# A nanobody against a cadherin domain of human Protocadherin Fat 4

This site on a cadherin domain of human Protocadherin Fat 4 poses a problem of mixed chemistry. Its β-strands expose backbone groups that need hydrogen-bond partners once water is displaced, and its hydrophobic side chains lie among polar ones. A binder has to cover the nonpolar surface while satisfying the polar groups it buries.

The target sequence is: GSSHYQAGVPEDAVVGSSVLQVAAADADEGTNADIRYRLQDEGTPFQMDPETGLITVREPLDFEARRQYSLTVQAMDRGVPSLTGRAEALIQLLDVNDNDPVV

The starting nanobody (VHH) is: AVQLQASGGGFVQPGGSLRLSCAASGFTLSTYTIGWFRQAPGKEREFVSAIIASGGYTYYADSVKGRFTISRDNSKNTVYLQMNSLRAEDTATYYCAAHDNPQVFYRGEQEYLYWGQGTQVTVSS

The predicted pose of the binder on its target:
Amino acid sequence: GSSHYQAGVPEDAVVGSSVLQVAAADADEGTNADIRYRLQDEGTPFQMDPETGLITVREPLDFEARRQYSLTVQAMDRGVPSLTGRAEALIQLLDVNDNDPVV
Amino acid sequence: AVQLQASGGGFVQPGGSLRLSCAASGFTLSTYTIGWFRQAPGKEREFVSAIIASGGYTYYADSVKGRFTISRDNSKNTVYLQMNSLRAEDTATYYCAAHDNPQVFYRGEQEYLYWGQGTQVTVSS
């Protein structure tokens, strides 16, 4: 796992699209691992699967409304908040009509 | 095994041009996000450019924007990096890399699954 992630996603990415896979630095091996993931940030168009650490698009993206998001991820061992790992994810939006024409 | 091959490097004077190629064997690049990275001696590897499979979106590091153009030719299973107006600071070993998420590019080299051997670009008068 990494403590810093940087990705770019087109503003026309569909809801449900995968963006980033986050992994805890201290994840246990074997059947005893119980890592839960949480985004601290509210009101963003992203969501995180608490079991897998996968960040996906939750709502339609709009480059004109907001061009980037700096998200904080918490990883909690066995659901105990006092044992928290953290990572930062910077997600940049790409403008739909800024690169190539659709022809 | 899956292999990427970066090629097209060479010696060029400042202001010159080169076109790098990233060809794949063992898999189809058209469904992959392709990134170009470069590493100068004694420096960390840095992001240069990327092309996303879905929609064909491209992105460039600020230091190369307007001078470099990334493109994809699916019929040849190859991604190109056209480098114009080359400068001494562009001297580096250039690497291409692939990631299987077709809708996202990554700036971090640790996100990319497949890497080619590098090709040397030297810009000197």

None of these binders has been made or assayed; the structures and binding effects are all computed. Numbering is sequential along each chain and follows no antibody scheme.

In the starting model, the binder's CDR3 lies along a target strand, with Phe105 and Arg107 making backbone-to-backbone hydrogen bonds to target Gly8 and Gln6. CDR2 covers the neighbouring surface around target Pro10. Each candidate is built on and compared with the parent sequence, meaning the best design up to that point. All changes are in the binder.

## Thr33→Ser/Gln103→Tyr/Tyr106→Leu/Gln110→Glu

Together, these four changes reduce predicted binding. In the parent sequence, Gln103 hydrogen-bonds to target Ser17, while Tyr106 rests against target Ala7 and Leu20 and bonds to the Val19 backbone. Thr33 in CDR1 has no steady contact, and Gln110 only grazes target Ser2 and His4. Leucine lacks tyrosine's ring and hydroxyl, a plausible cost, but the candidate cannot be placed reliably on the target.

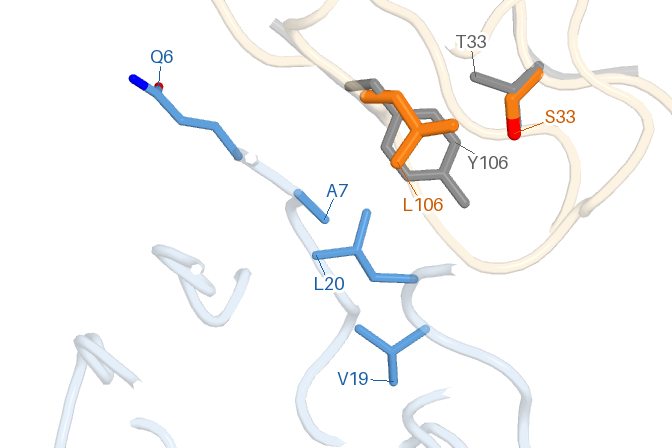
Tyr106→Leu and Thr33→Ser are shown with target Gln6, Ala7, Val19 and Leu20, with old side chains gray, new ones orange and target residues blue. In every panel, a dashed line is a polar contact in that particular model; some don't hold up in repeat predictions, and the text doesn't count them.

## Arg107→Thr/Glu111→Tyr

Predicted binding is reduced with this CDR3 pair. Besides its backbone bond, Arg107 lies against target Gln6 and hydrogen-bonds to target Gln92, whereas Glu111 just brushes target Tyr5. Threonine is probably too short to reach Gln92, although the new contacts are uncertain and either change could be responsible.

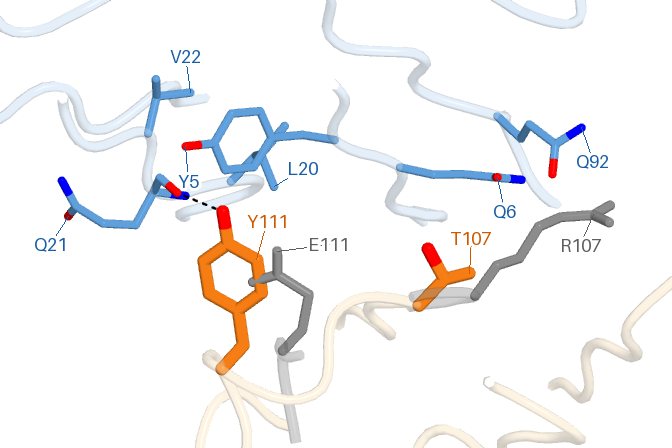
Glu111→Tyr and Arg107→Thr are shown with target Tyr5, Gln6, Leu20 and Gln92.

## Gln103→Arg/Tyr106→Phe

Here predicted binding is greatly reduced, and no dependable complex emerges. Phenylalanine keeps the ring that covers target Ala7 and Leu20 but lacks the hydroxyl, the likely partner of the target's Val19 backbone. Arginine also puts a longer, charged side chain where glutamine bonds to target Ser17. The two effects cannot be separated.

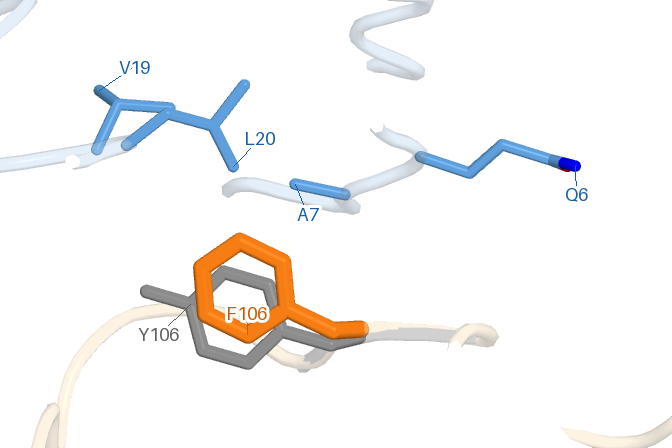
Tyr106→Phe is overlaid on the parent's pose beside target Ala7, Val19 and Leu20.

## Tyr106→Leu/Glu111→Ala

This pair sharply reduces predicted binding. Leucine is hydrophobic enough for target Ala7 and Leu20, but its side chain cannot bond to the Val19 backbone. Alanine shortens a residue at the edge of target Tyr5. With no trustworthy structure, I suspect the lost tyrosine, since it makes much more contact than Glu111.

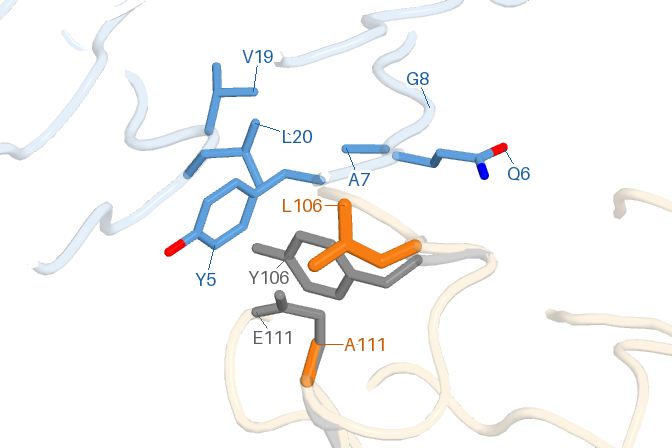
Tyr106→Leu and Glu111→Ala are superimposed on the parent's pose with target Tyr5, Ala7, Val19 and Leu20.

## Tyr57→Ser/Arg107→Ile

The candidate has reduced predicted binding. Tyr57 in CDR2 spreads across target Pro10, Asp12, Val96 and Asn99 and hydrogen-bonds to Asp12. Serine retains a hydroxyl but has neither that reach nor that surface, and isoleucine cannot replace arginine's bond to target Gln92. Both losses are inferred from chemistry, as the binder's placement is unresolved.

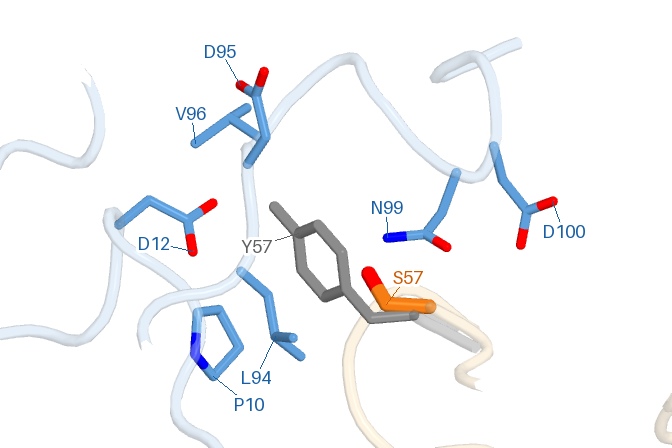
Tyr57→Ser is laid onto the parent's pose near target Pro10, Asp12, Val96 and Asn99.

## Ile52→Tyr/Thr58→Tyr

With two new tyrosines in CDR2, predicted binding is reduced. Ile52 sits against target Pro10, and Thr58 lightly touches target Asn99 and Asp100. The larger rings may crowd this part of the interface, but the model is too uncertain to show a clash.

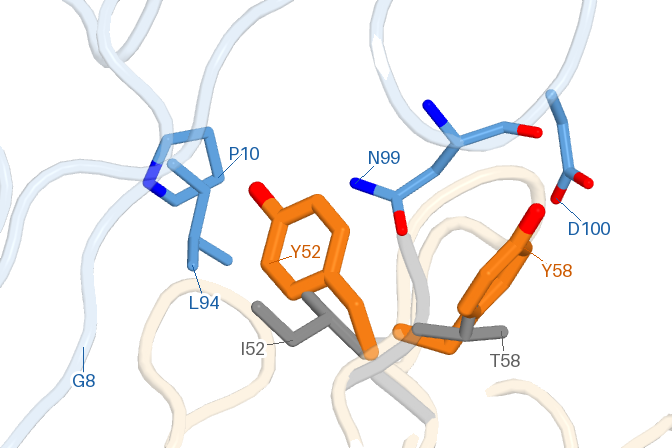
Thr58→Tyr and Ile52→Tyr are overlaid on the parent's pose with target Pro10, Asn99 and Asp100.

## Tyr57→Phe/Glu111→Met

These changes reduce predicted binding and leave the binding geometry in doubt. Phenylalanine could still cover target Pro10 and Val96, but it has no hydroxyl to offer target Asp12. That suggests the hydrogen bond matters, though replacing the glutamate beside target Tyr5 may also contribute.

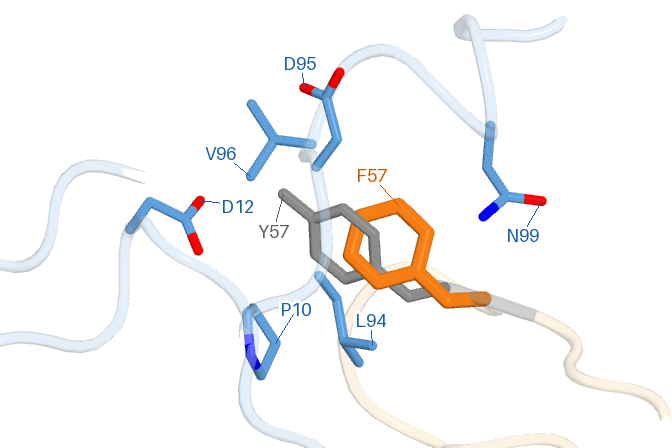
Tyr57→Phe is shown among target Pro10, Asp12, Val96 and Asn99.

## Tyr57→His/Arg107→Ser

Predicted binding is again reduced. Histidine is aromatic and can form hydrogen bonds, yet it may be too short to cover target Pro10 and reach Asp12 as tyrosine does. Serine removes most of the side chain that runs along target Gln6 to Gln92. Neither new residue can be assigned reliable contacts.

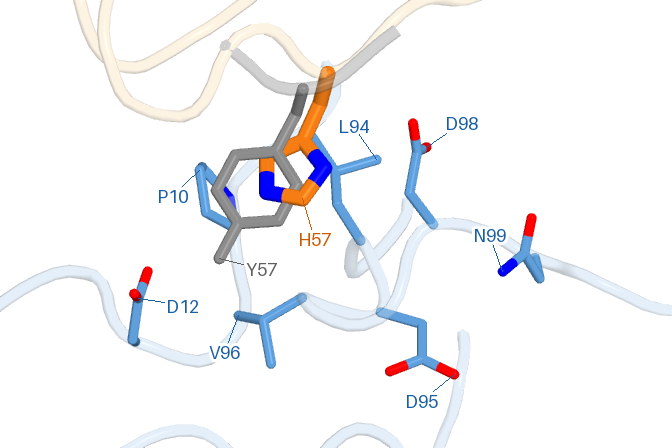
Tyr57→His is shown with target Pro10, Asp12, Val96 and Asn99.

## Tyr57→Ser/Glu111→Phe

A large reduction in predicted binding follows, with no credible pose. Serine again gives up the broad contact around target Pro10 and Asp12, while phenylalanine adds a rigid ring near target Tyr5. The earlier Ser57 candidate loses less, so the accompanying change seems to matter too.

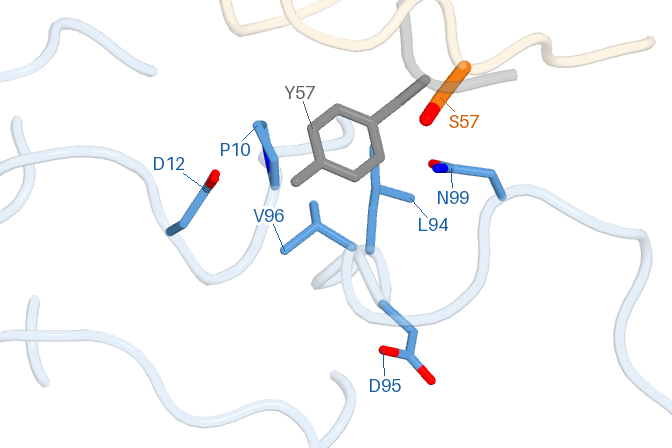
Tyr57→Ser appears beside target Pro10, Asp12, Leu94 and Val96.

## Gln103→Tyr/Arg107→Leu

Predicted binding is improved, and this candidate becomes the parent sequence. Tyr103 loses the hydrogen bond to target Ser17 and only skims that residue and target Gly8, Val9 and Pro10. Leu107 gives up the bond to target Gln92 but keeps both the backbone bond and the packing with Gln6.

Elsewhere, binder Val104 gains contact with target Val19. Better nonpolar packing may offset the lost hydrogen bonds, but the contacts do not fully explain the gain.

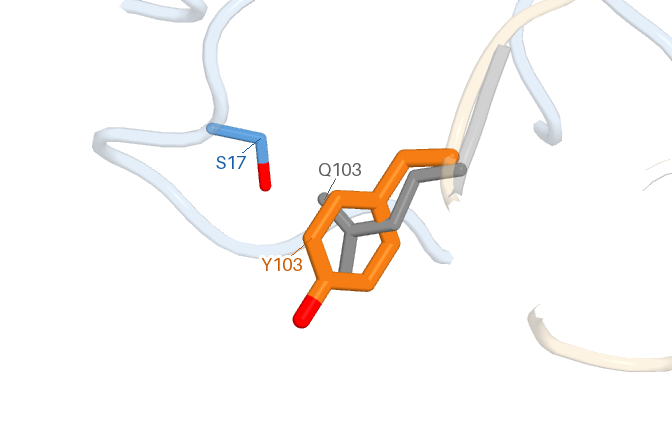
Gln103→Tyr is shown beside target Ser17.

## Leu107→Pro/Glu111→Phe

Against the new parent sequence, predicted binding is greatly reduced. Leu107 pairs its backbone with target Gln6, and proline, with no amide hydrogen and a constrained backbone, is likely to disrupt that pairing. Glu111, which now rests against target Tyr5, also becomes a bulky ring. The complex is too poorly defined to distinguish these effects.

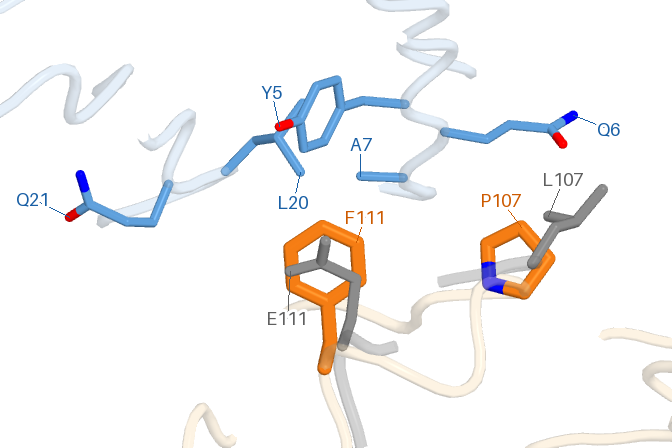
Glu111→Phe and Leu107→Pro are shown with target Tyr5, Gln6, Ala7 and Leu20.

## Tyr57→Leu/Tyr59→Gln/Tyr103→Leu/Phe105→Ser

Replacing these four aromatic residues strongly reduces predicted binding. In the parent sequence, Phe105 covers target Gly8 and Leu94, Tyr57 spans the patch around target Pro10, and Tyr59 bonds to target Gln92. Tyr103 makes only glancing contact. No convincing arrangement is found, plausibly because both CDR2 and CDR3 lose packing surface.

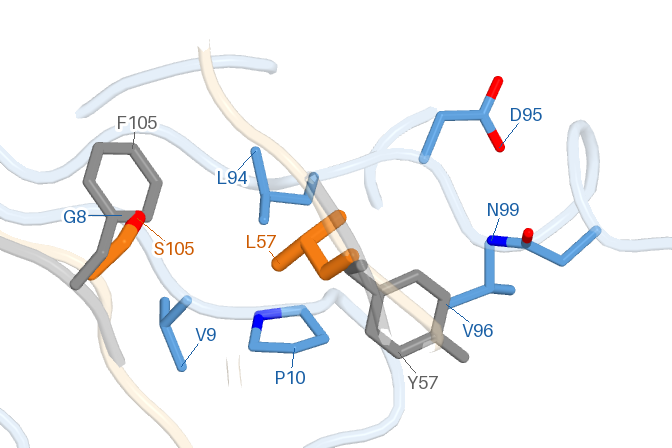
Tyr57→Leu and Phe105→Ser are overlaid on the parent's pose with target Gly8, Pro10, Leu94 and Val96.

## Tyr59→Phe/Glu111→Tyr

This candidate's predicted binding is greatly reduced, and its contacts are undetermined. Removing the Tyr59 hydroxyl should cost the hydrogen bond to target Gln92. Tyrosine at 111 may also fit poorly against target Tyr5: every candidate so far with an aromatic residue there loses ground, though always alongside another change.

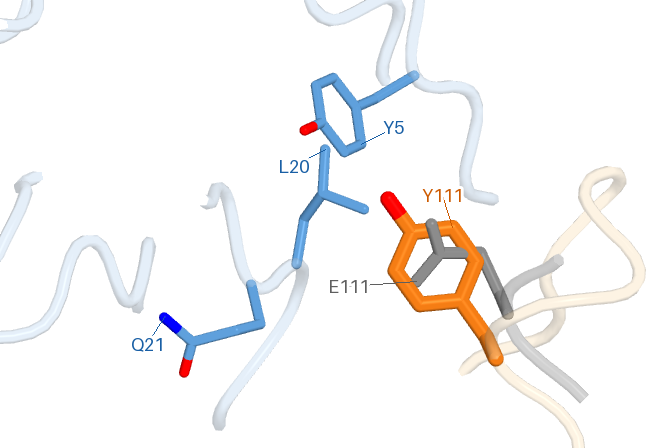
Glu111→Tyr is shown with target Tyr5, Leu20 and Gln21.

## Tyr57→Trp/Leu107→His

The pair leaves predicted binding much reduced. Tryptophan is wider than tyrosine and holds its hydrogen-bond donor elsewhere, so it may fail to fit over target Pro10 while reaching Asp12. Histidine replaces leucine's aliphatic contact with target Gln6 with a polar ring. Without a settled pose, both explanations remain tentative.

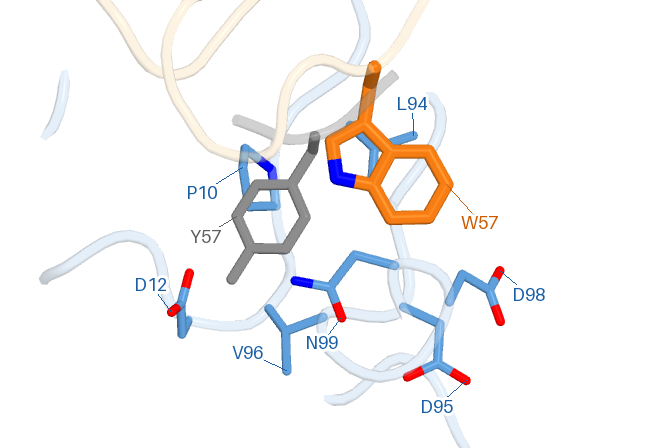
Tyr57→Trp is shown among target Pro10, Asp12, Val96 and Asn99.

## Gly108→Asn/Glu111→Leu

Predicted binding is greatly improved, and both changes pass into the parent sequence. Gly108 only grazes target Gln6, whereas Asn108 hydrogen-bonds to the backbone of target His4 and Gln6 and lies against Tyr5. An amide can both donate and accept hydrogen bonds, which suits an exposed strand.

Leu111 keeps glutamate's contact with target Tyr5 but presents an uncharged, nonpolar surface to the ring. The new bonds make Asn108 an attractive explanation, but neither change is tried alone.

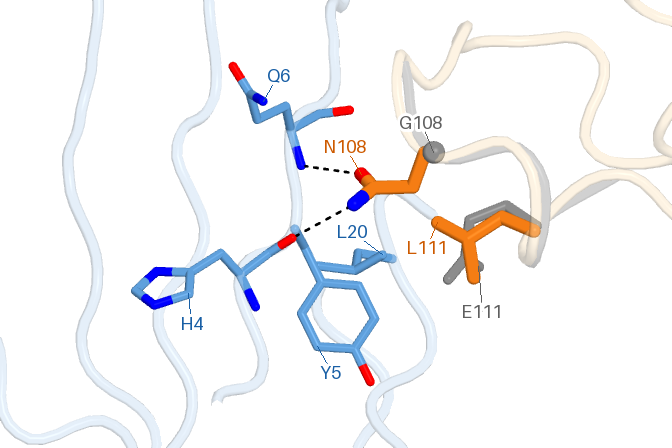
Gly108→Asn and Glu111→Leu are shown with target His4, Tyr5, Gln6 and Leu20.

## Ile34→Val/Pro102→Arg/Val104→Thr/Leu107→Glu

These changes reduce predicted binding, so the parent sequence stays. Thr104 keeps valine's contacts with target Val9 and Val19 and adds a bond to the Val19 backbone, as does binder Asn101. Glu107 preserves the interactions with target Gln6, and positions 34 and 102 have no steady target contact before or after.

The contacts do not explain the loss. Removing proline may loosen CDR3, or burying more polar side chains may cost more than the added bonds return.

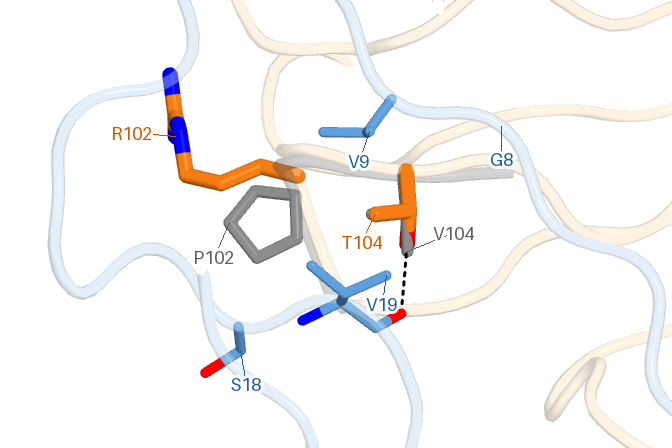
Val104→Thr and Pro102→Arg are shown with target Gly8, Val9, Ser18 and Val19.

## Ile34→Val/Ser54→Asn/Tyr103→Gln/Leu107→Arg

With this set, predicted binding is improved, and all four changes are kept. Gln103 trades tyrosine's packing against target Ser17 for a hydrogen bond. Arg107 regains the bond to target Gln92 while maintaining the Gln6 interactions. Positions 34 in CDR1 and 54 in CDR2 still make no steady contact.

The restored bonds may help, yet replacing these same two starting residues also improves predicted binding in an earlier candidate. Their value may depend on Asn108 and Leu111, or Val34 and Asn54 may act indirectly.

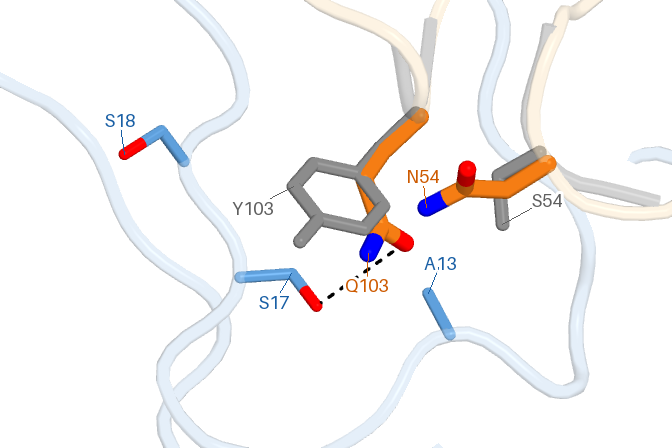
Tyr103→Gln and Ser54→Asn are shown with target Ala13, Ser17 and Ser18.

## Ile34→Val/Ser54→Asn/Gly108→Asn/Glu111→Leu in the whole complex

The last candidate ranks highest in the series. It differs from the start by these four changes, its modelled interface is confident, and its predicted binding is greatly improved over the starting design.

Its sequence is: AVQLQASGGGFVQPGGSLRLSCAASGFTLSTYTVGWFRQAPGKEREFVSAIIANGGYTYYADSVKGRFTISRDNSKNTVYLQMNSLRAEDTATYYCAAHDNPQVFYRNEQLYLYWGQGTQVTVSS

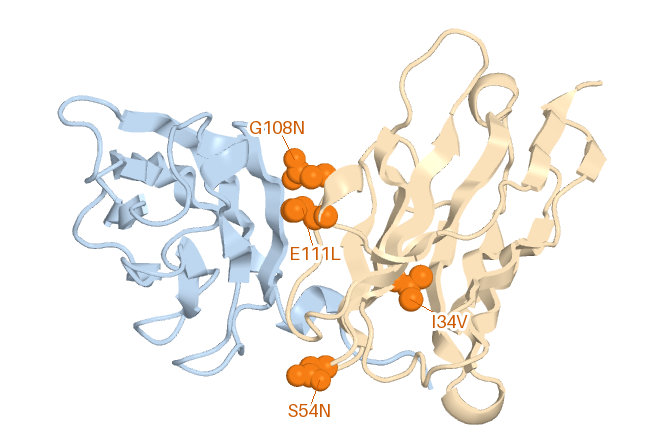
The whole complex is shown with the target pale blue, the binder pale orange and the side chains that differ from the start as orange spheres.

## What this target wants from a binder

The predictions favor a CDR3 that satisfies the target's exposed backbone. Binder positions 105 and 107 pair with target Gly8 and Gln6, a small amide at 108 bonds to target His4 and Gln6, and Asn101 and Tyr106 reach target Ser18 and Val19. Nonpolar packing surrounds these bonds: Val104 on target Val9 and Val19, Phe105 on target Leu94, Tyr106 on target Ala7 and Leu20, and Leu111 on target Tyr5. Positions 103 and 107 allow some latitude, accepting tyrosine with leucine or, in the best design, glutamine with arginine.

In CDR2, the predictions favor compact Ile52 against target Pro10, Thr58 bonding to target Asn99, and tyrosines at 57 and 59 that combine packing with bonds to target Asp12 and Gln92.

Because the changes come in groups, the cautions about single positions are inferences. The predictions argue against replacing the tyrosines at 57, 59 or 106, even with phenylalanine, and against proline or short side chains at 107 and aromatic rings at 111. They also give no reason to add polar groups merely to gain hydrogen bonds, since a candidate can add bonds and still have reduced predicted binding.